The target is a bacterial stress responsive A/B barrel domain.

Target sequence: MIRHMLLVRWKPEFPEAQRQDWLDKVRALPEKIETIRSLSVGADVLDGQRSWDHGLVADFDSLDDVRAYAVHPDHLPLIAISGPNTEAMASVDFTI

Starting nanobody, numbered sequentially along the chain: EVQLVESGGGLVQPGGSLRLSCAASGFTFSDYSMSWVRQAPGKGLEWIGRIYDVGATVYNPSLKSLVTISRDNSKNTLYLQMNSLRAEDTATYYCARAEDPFFFGLEDLDIWGQGTTVTVSS

Computed backbone of the complex, before any changes:
Amino acid sequence: MIRHMLLVRWKPEFPEAQRQDWLDKVRALPEKIETIRSLSVGADVLDGQRSWDHGLVADFDSLDDVRAYAVHPDHLPLIAISGPNTEAMASVDFTI
Amino acid sequence: EVQLVESGGGLVQPGGSLRLSCAASGFTFSDYSMSWVRQAPGKGLEWIGRIYDVGATVYNPSLKSLVTISRDNSKNTLYLQMNSLRAEDTATYYCARAEDPFFFGLEDLDIWGQGTTVTVSS
């Protein structure tokens, strides 16, 4: 099983309402993409020096399922939103 | 040596079309995602879009109606089709190799071409 973790830092000009809309669409992905075994996404609440803006954790049966998720037709519109509007992203994919 | 070489730039009239090519060498082209980026004179870099190794595409929403990205893995070549060109599309256009399937924009682009210049002018 593979755990996919993602951290997002938005550009300052990306509005909060649109950040929330992105969050809501990400939360709905398990309903559309059957290979997602679990998914949690949320805004940072610590607001510390090393904090990012949002975090995501998702679990998959295999690395092949992670790769298919990346290009899934229901996932790509979310990438189109986040790509132009993120300052930075970080990720790790590991075996559990 | 990993190389990306863009071609097909030049002068085009407003409303015209161009197809840019990017020839890849020195790596297994079919294993990588690829991106197009542009830089207008005196402006910052603007991400255009990505094509994944499997052929799926994602575009900057502000440019989606103007461009189409494609690839031919048998020729190790990436393409950018541009239609209905406007003066504001005048820029140097770069192809670049993407490392991470979940990132776009400029941060995950590890290898860049030299660029090809497109001028849209009457």
């Amino acid at each position: 099983m593979i755990r996919h973790m993602l951290l997002v830092r938005w550009k300052p000009e990306f509005p909060e309402a649109q950040r929330q809309d992105w969050l809501d669409k990400v939360r709905a992905l398990p309903e559309k993409i059957e290979t997602i075994r679990s998914l949690s996404v949320g805004a940072d609440v610590l607001d510390g020096q090393r904090s990012w803006d949002h975090g995501l954790v998702a679990d998959f049966d295999s690395l092949d399922d992670v790769r298919a998720y990346a290009v899934h037709p229901d996932h790509l519109p979310l990438i189109a939103i986040s790509g132009p509007n993120t300052e930075a992203m970080a990720s790790v994919d590991f075996t559990i | 040596e990993v190389q990306l070489v863009e071609s097909g730039g030049g002068l085009v009239q407003p409303g015209g079309s161009l197809r840019l090519s990017c020839a890849a060498s020195g790596f297994t082209f079919s294993d990588y995602s690829m991106s197009w980026v542009r830089q207008a004179p005196g402006k910052g870099l603007e991400w255009i879009g990505r094509i994944y190794d499997v052929g799926a595409t994602v575009y900057n929403p502000s440019l989606k109606s103007l461009v189409t990205i494609s690839r031919d893995n048998s020729k190790n070549t990436l393409y950018l089709q541009m239609n209905s060109l406007r003066a504001e599309d005048t820029a140097t256009y770069y192809c670049a190799r993407a490392e991470d399937p979940f990132f776009f924009g400029l941060e995950d682009l590890d290898i860049w071409g030299q660029g090809t210049t497109v001028t849209v002018s009457s």

All structures and effects described here are computed predictions, not measurements, and real binding may differ.

## Variant 1: V54R/F103Y

V54R/F103Y, applied to the starting nanobody, yields a looser predicted binder. In the starting design, V54 in CDR2 rests against target V71, and F103 in CDR3 lies on target strand residues M89 and A90. The variant cannot be placed reliably on the target, so its contacts are unknown. Both mutations add polarity at nonpolar contacts, and either could be responsible. The starting design remains the template, the best design so far, on which the next variant is built.

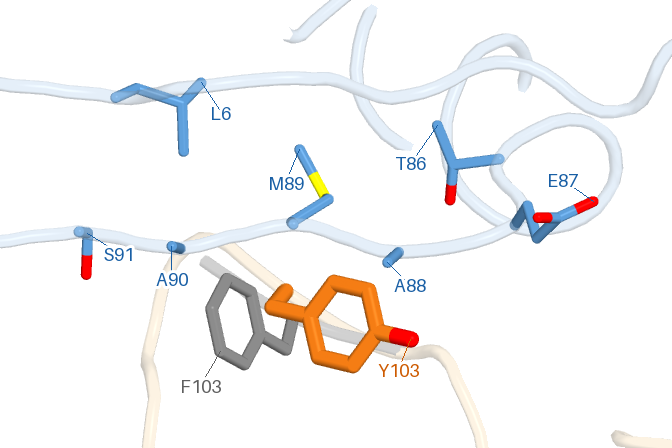
F103Y is shown with the old side chain in gray, the new one in orange, and target residues including M89 and A90 in blue. The close-ups each come from a single predicted structure, whose polar contacts are dashed; the discussion ignores those that don't recur across predictions.

## Variant 2: F102N/F104L

What F102N/F104L does to predicted binding is weaken it. In the template's CDR3, F102 sits among target H4, V66, Y69, A70 and H75, while F104 meets target I79 and G83. No dependable binding orientation emerges for the variant. Removing two aromatic rings at once may cost too much packing, though their effects cannot be separated. Neither mutation is kept.

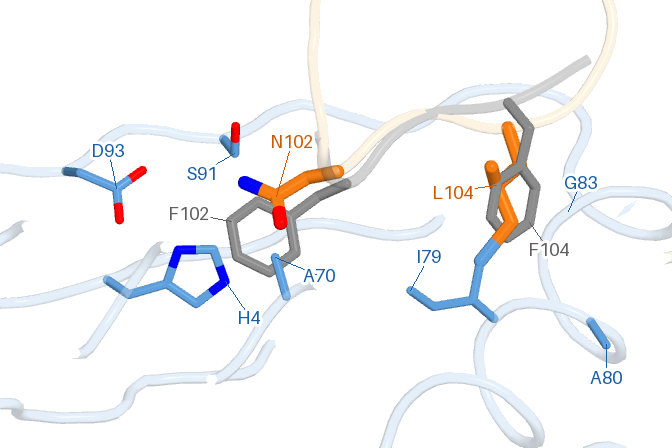
F102N/F104L is shown with target residues including H4, A70, I79 and G83.

## Variant 3: E107R

The modeled complex suggests that E107R leaves binding about where the template has it. The CDR3 glutamate lies against target A88, whereas the arginine only grazes target E87. Reversing the charge beside this acidic residue might seem attractive, but no salt bridge appears. The template keeps E107.

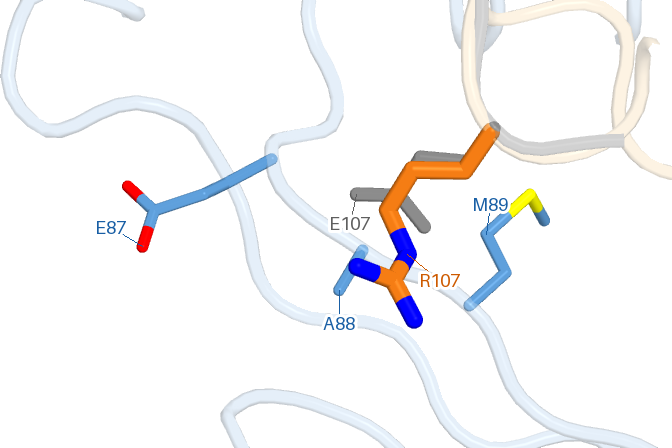
E107R is shown with target E87, A88 and M89.

## Variant 4: D100E/F102Y

With D100E/F102Y, predicted binding comes out about equal to the template's. Binder D100 only brushes target S91, while F102 fills its site around target Y69. In the variant the nanobody shifts, neither new residue holds a consistent contact, and binder F103 comes off target M89. The contacts do not explain why these losses cost so little. The template is unchanged.

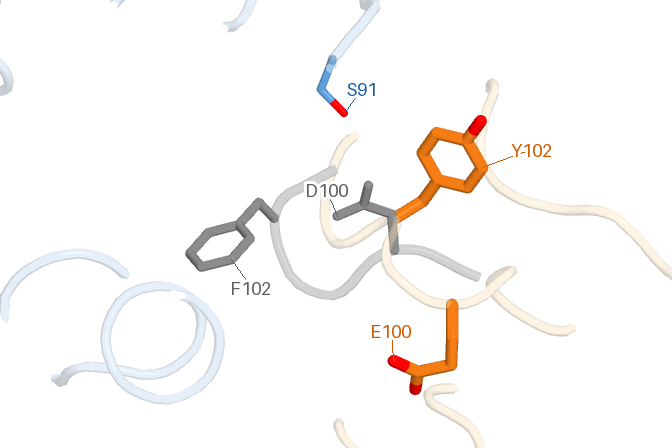
D100E/F102Y is shown with target S91, the old binder overlaid on the new pose.

## Variant 5: F102S

F102S yields a binder predicted to be equivalent to the template. Serine gives up the ring's broad packing and makes only glancing contact with target H4, S91 and D93, and binder F103 again leaves target M89. The tolerance is not evident from these contacts, and it cautions against assuming that a well-packed residue is indispensable. F102 stays in the template.

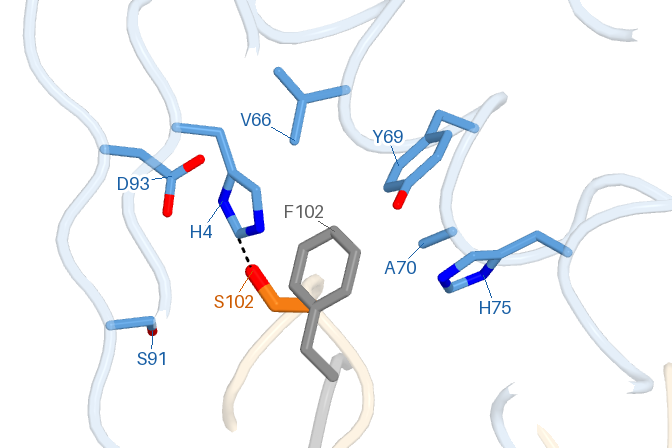
F102S is shown with target residues including H4, Y69, H75, S91 and D93.

## Variant 6: Y59F/F102Y

What Y59F/F102Y is expected to do to binding is leave it much as it is. CDR2 position 59 skims target A80 with or without its hydroxyl. Binder Y102 trades the phenylalanine's contacts for packing and a hydrogen bond with target R67, which may roughly offset the loss. The pair is not carried forward.

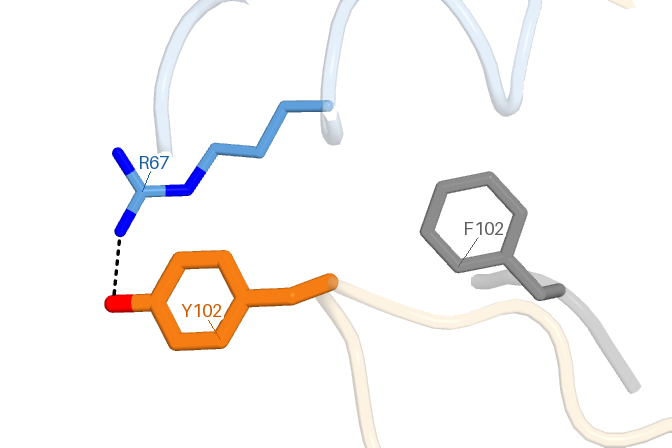
F102Y is shown with target R67, the old binder overlaid on the new pose.

## Variant 7: P101L

The modeled complex suggests that P101L tightens binding relative to the template. The CDR3 proline scarcely reaches target A70 and I79, whereas leucine settles against target helix residues R67 and A70. Its longer side chain probably buries more nonpolar surface, which even an arginine offers along its stem. Removing proline may also free the loop's backbone. P101L joins the template.

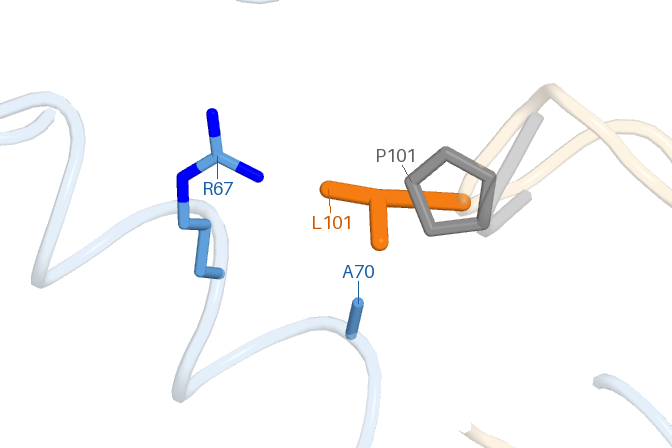
P101L is shown with target R67 and A70.

## Variant 8: F104S

With F104S, predicted binding comes out stronger than for the template. The phenylalanine presses against target I79 and G83, and serine retains only a light touch on them. Elsewhere, binder V58 gains packing against target L76, and binder E107 against target A88. A plausible reading is that the bulky ring keeps neighboring parts of the nanobody from seating closely. F104S is carried forward alongside P101L.

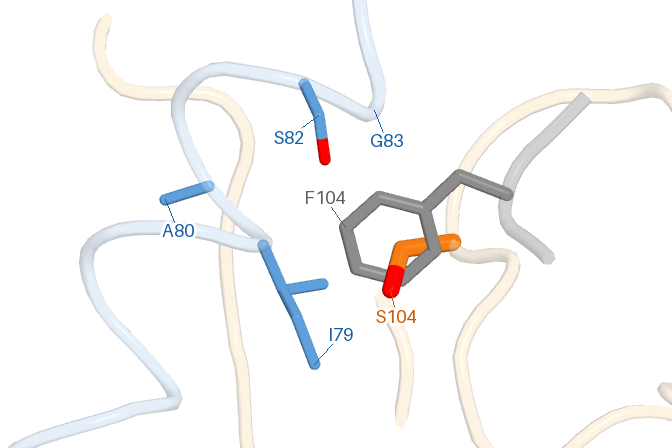
F104S is shown with target I79, A80, S82 and G83.

## Variant 9: E107R

E107R, applied to the current template, yields a looser binder in the prediction. Here the glutamate both rests on target A88 and hydrogen bonds to the backbone of target M89. Arginine keeps the packing but bonds to target T86 instead, and binder framework residue W47 loses its packing against target G83.

Glutamate can accept a hydrogen bond from a backbone amide, which arginine's side chain cannot. The starting design lacks this bond, which may be why the same mutation is neutral there. E107 stays.

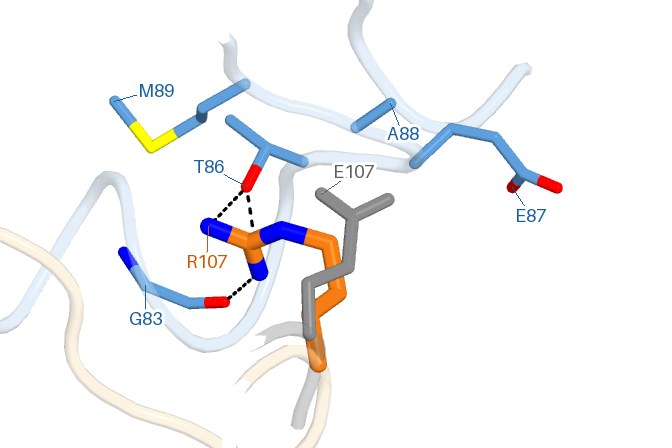
E107R is shown with target G83, T86, E87, A88 and M89.

## Variant 10: A56P/F103G

What A56P/F103G does to computed binding is strengthen it. In CDR2, A56 sits against target V71, while proline only skims target V71 and L76. In CDR3, glycine gives up nearly all of the ring's contact with target M89 and A90.

The surrounding contacts rearrange. Binder S104 gains a hydrogen bond to target S82, and both S104 and E107 now lie against target M89, although binder V58 leaves target L76 and binder E107 leaves target A88. Removing the ring may let the loop settle closer, but this variant alone cannot divide the credit. Both mutations enter the template.

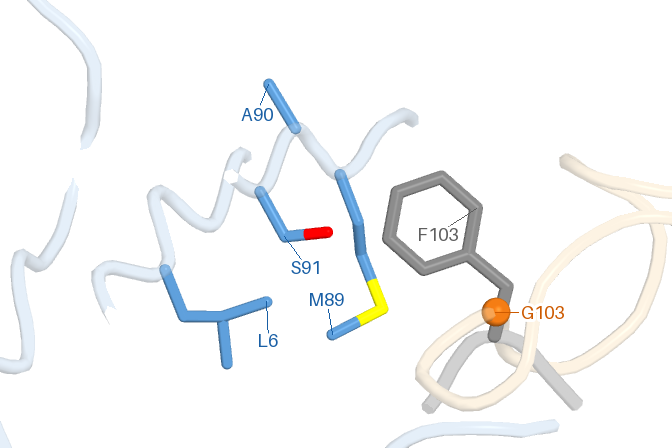
F103G is shown with target L6, M89, A90 and S91.

## Variant 11: G103F

The modeled complex suggests that G103F loosens binding relative to the template. The restored ring covers target M89 and A90, and binder E107 regains target A88, but binder S104 loses its packing against target M89. Because binder P56 is still present, this reversion isolates position 103 and shows that glycine is favored over phenylalanine here, despite making less contact itself. The template keeps G103.

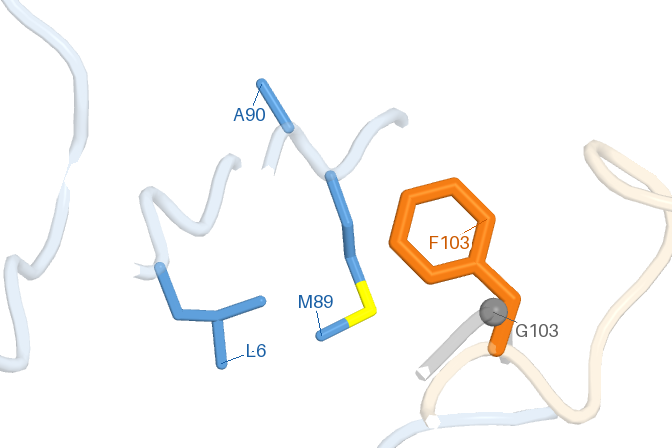
G103F is shown with target L6, M89 and A90.

## Variant 12: G103I

With G103I, predicted binding comes out weaker than for the template. Where glycine just grazes target M89, isoleucine packs against it and target A90, while binder S104 and E107 both lose their hold on that methionine. An aromatic and a branched side chain thus fare alike, suggesting that the loop benefits from glycine's small size or backbone freedom. G103 is retained.

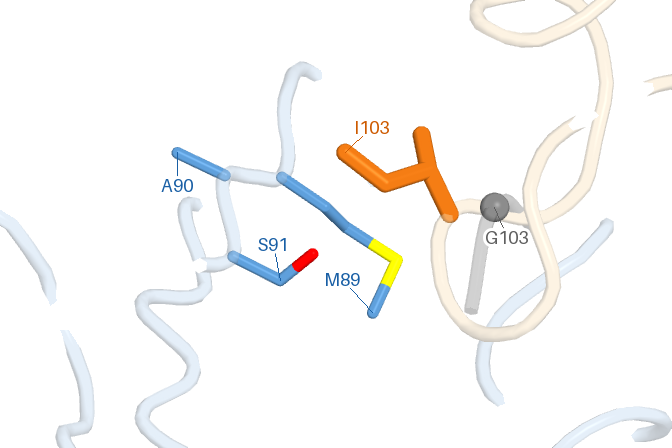
G103I is shown with target M89, A90 and S91.

## Variant 13: S104F/G105F

S104F/G105F yields a binder predicted to be far looser than the template. Binder S104 hydrogen bonds to the side chain of target S82 and the backbone of target S82 and G83, and also meets target M89. Phenylalanine replaces those bonds with packing against target T86, A88 and M89. Binder F105 covers target I79 and G83, where glycine only brushes G83, and binder W47 loses its contact with that target glycine.

Backbone groups at a helix end often need polar partners, so lost hydrogen bonds and added crowding probably both contribute. Neither mutation is kept.

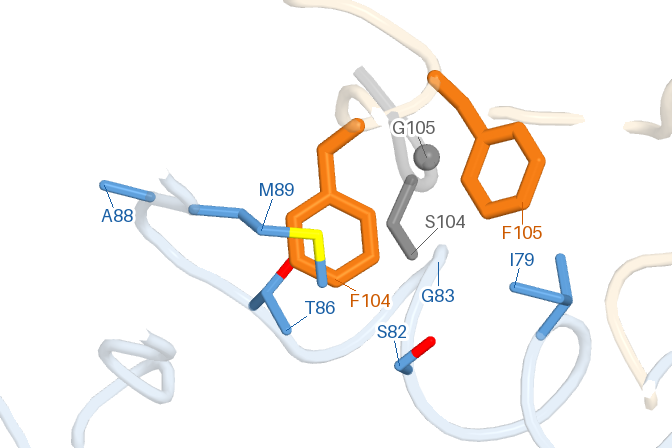
S104F/G105F is shown with target I79, S82, G83, T86, A88 and M89.

## Variant 14: L106D

The predicted effect of L106D is to leave binding about as it is. The CDR3 leucine hardly reaches target G83, and aspartate finds no lasting partner. Binder S104 gains packing and a hydrogen bond with target T86, while binder F102 loses target H75. Position 106 seems peripheral enough to tolerate a charge. The template is unchanged.

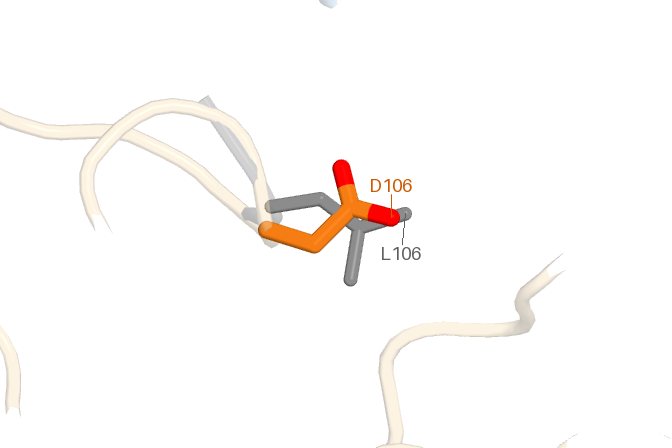
L106D is shown with no target residue close enough to draw.

## Variant 15: Y52K/V54I

Modeling suggests that Y52K/V54I greatly loosens binding relative to the template. In CDR2, Y52 lies across target V71 and L76, and V54 also meets target V71. The variant has no reliable placement from which to read new contacts. Putting a charged lysine on this hydrophobic patch is a plausible cause, but the larger isoleucine may also fit poorly, and neither is tested alone. The template keeps Y52 and V54.

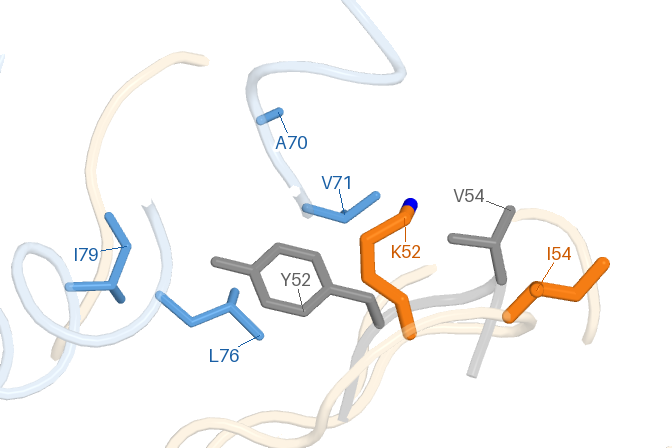
Y52K/V54I is shown with target A70, V71, L76 and I79, the variant overlaid on the earlier design's pose.

## Variant 16: T57I

With T57I, predicted binding comes out about equal to the template's. The CDR2 threonine makes only marginal contact with target L76, and isoleucine makes none that persists. Added hydrophobicity presumably brings little when the side chain is not buried against the target. The mutation is not kept.

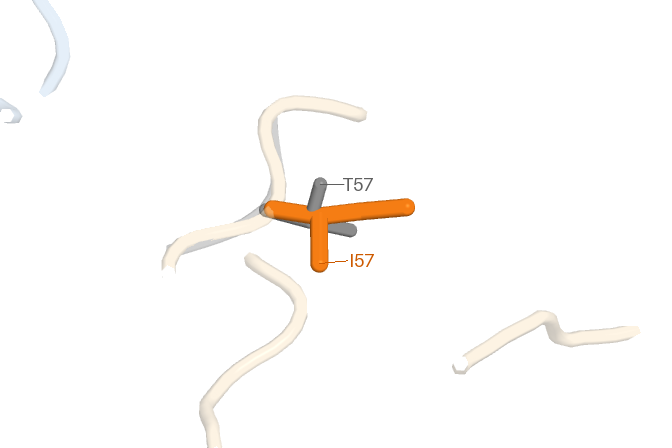
T57I is shown with no target residue near enough to draw.

## The final design

The best design carries A56P/P101L/F103G/F104S. It is predicted to bind far better than the starting nanobody, and its interface is modeled with confidence.

Final sequence: EVQLVESGGGLVQPGGSLRLSCAASGFTFSDYSMSWVRQAPGKGLEWIGRIYDVGPTVYNPSLKSLVTISRDNSKNTLYLQMNSLRAEDTATYYCARAEDLFGSGLEDLDIWGQGTTVTVSS

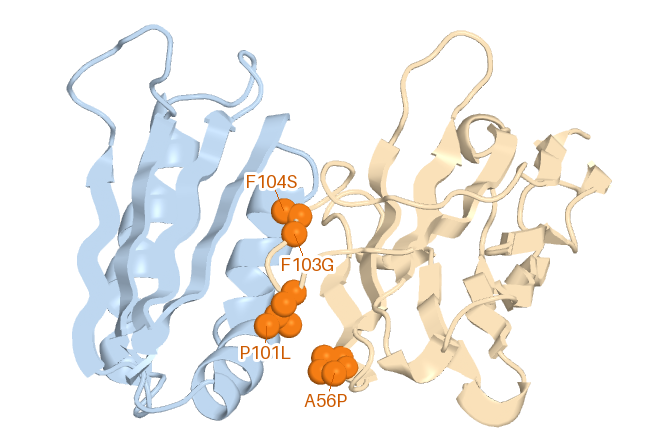
The whole final complex is shown with the target in pale blue, the binder in pale orange, and side chains that differ from the start as orange spheres.

## What this target wants from a binder

Along the target's helical surface, the predictions favor nonpolar and aromatic side chains. Binder Y52 and V54 cover the patch at target V71 and L76, binder V58 meets target I79 and A80, and a leucine at binder position 101 reaches target R67 and A70. Framework residues W47, N60 and P61 add packing around target A80, G83 and P84. Binder F102 occupies the site around target Y69, although serine and tyrosine are tolerated there in the starting design.

Where the helix gives way to the strand, the predictions favor a compact CDR3 that can hydrogen bond. This means glycine at binder position 103, serine at 104 to bond with target S82 and G83, and glutamate at 107 against target M89. Binder positions 57 and 106 accept the mutations tried without benefit.

The predictions argue against bulky residues at binder position 103, paired aromatic rings at 104 and 105, arginine at 107 once the glutamate bonds to the target backbone, and, on the evidence of double mutations only, positive charges at 52 or 54. Overall, they favor hydrophobic packing on the helices and small side chains beside the strand, where leaving room appears to let neighboring residues make better contacts.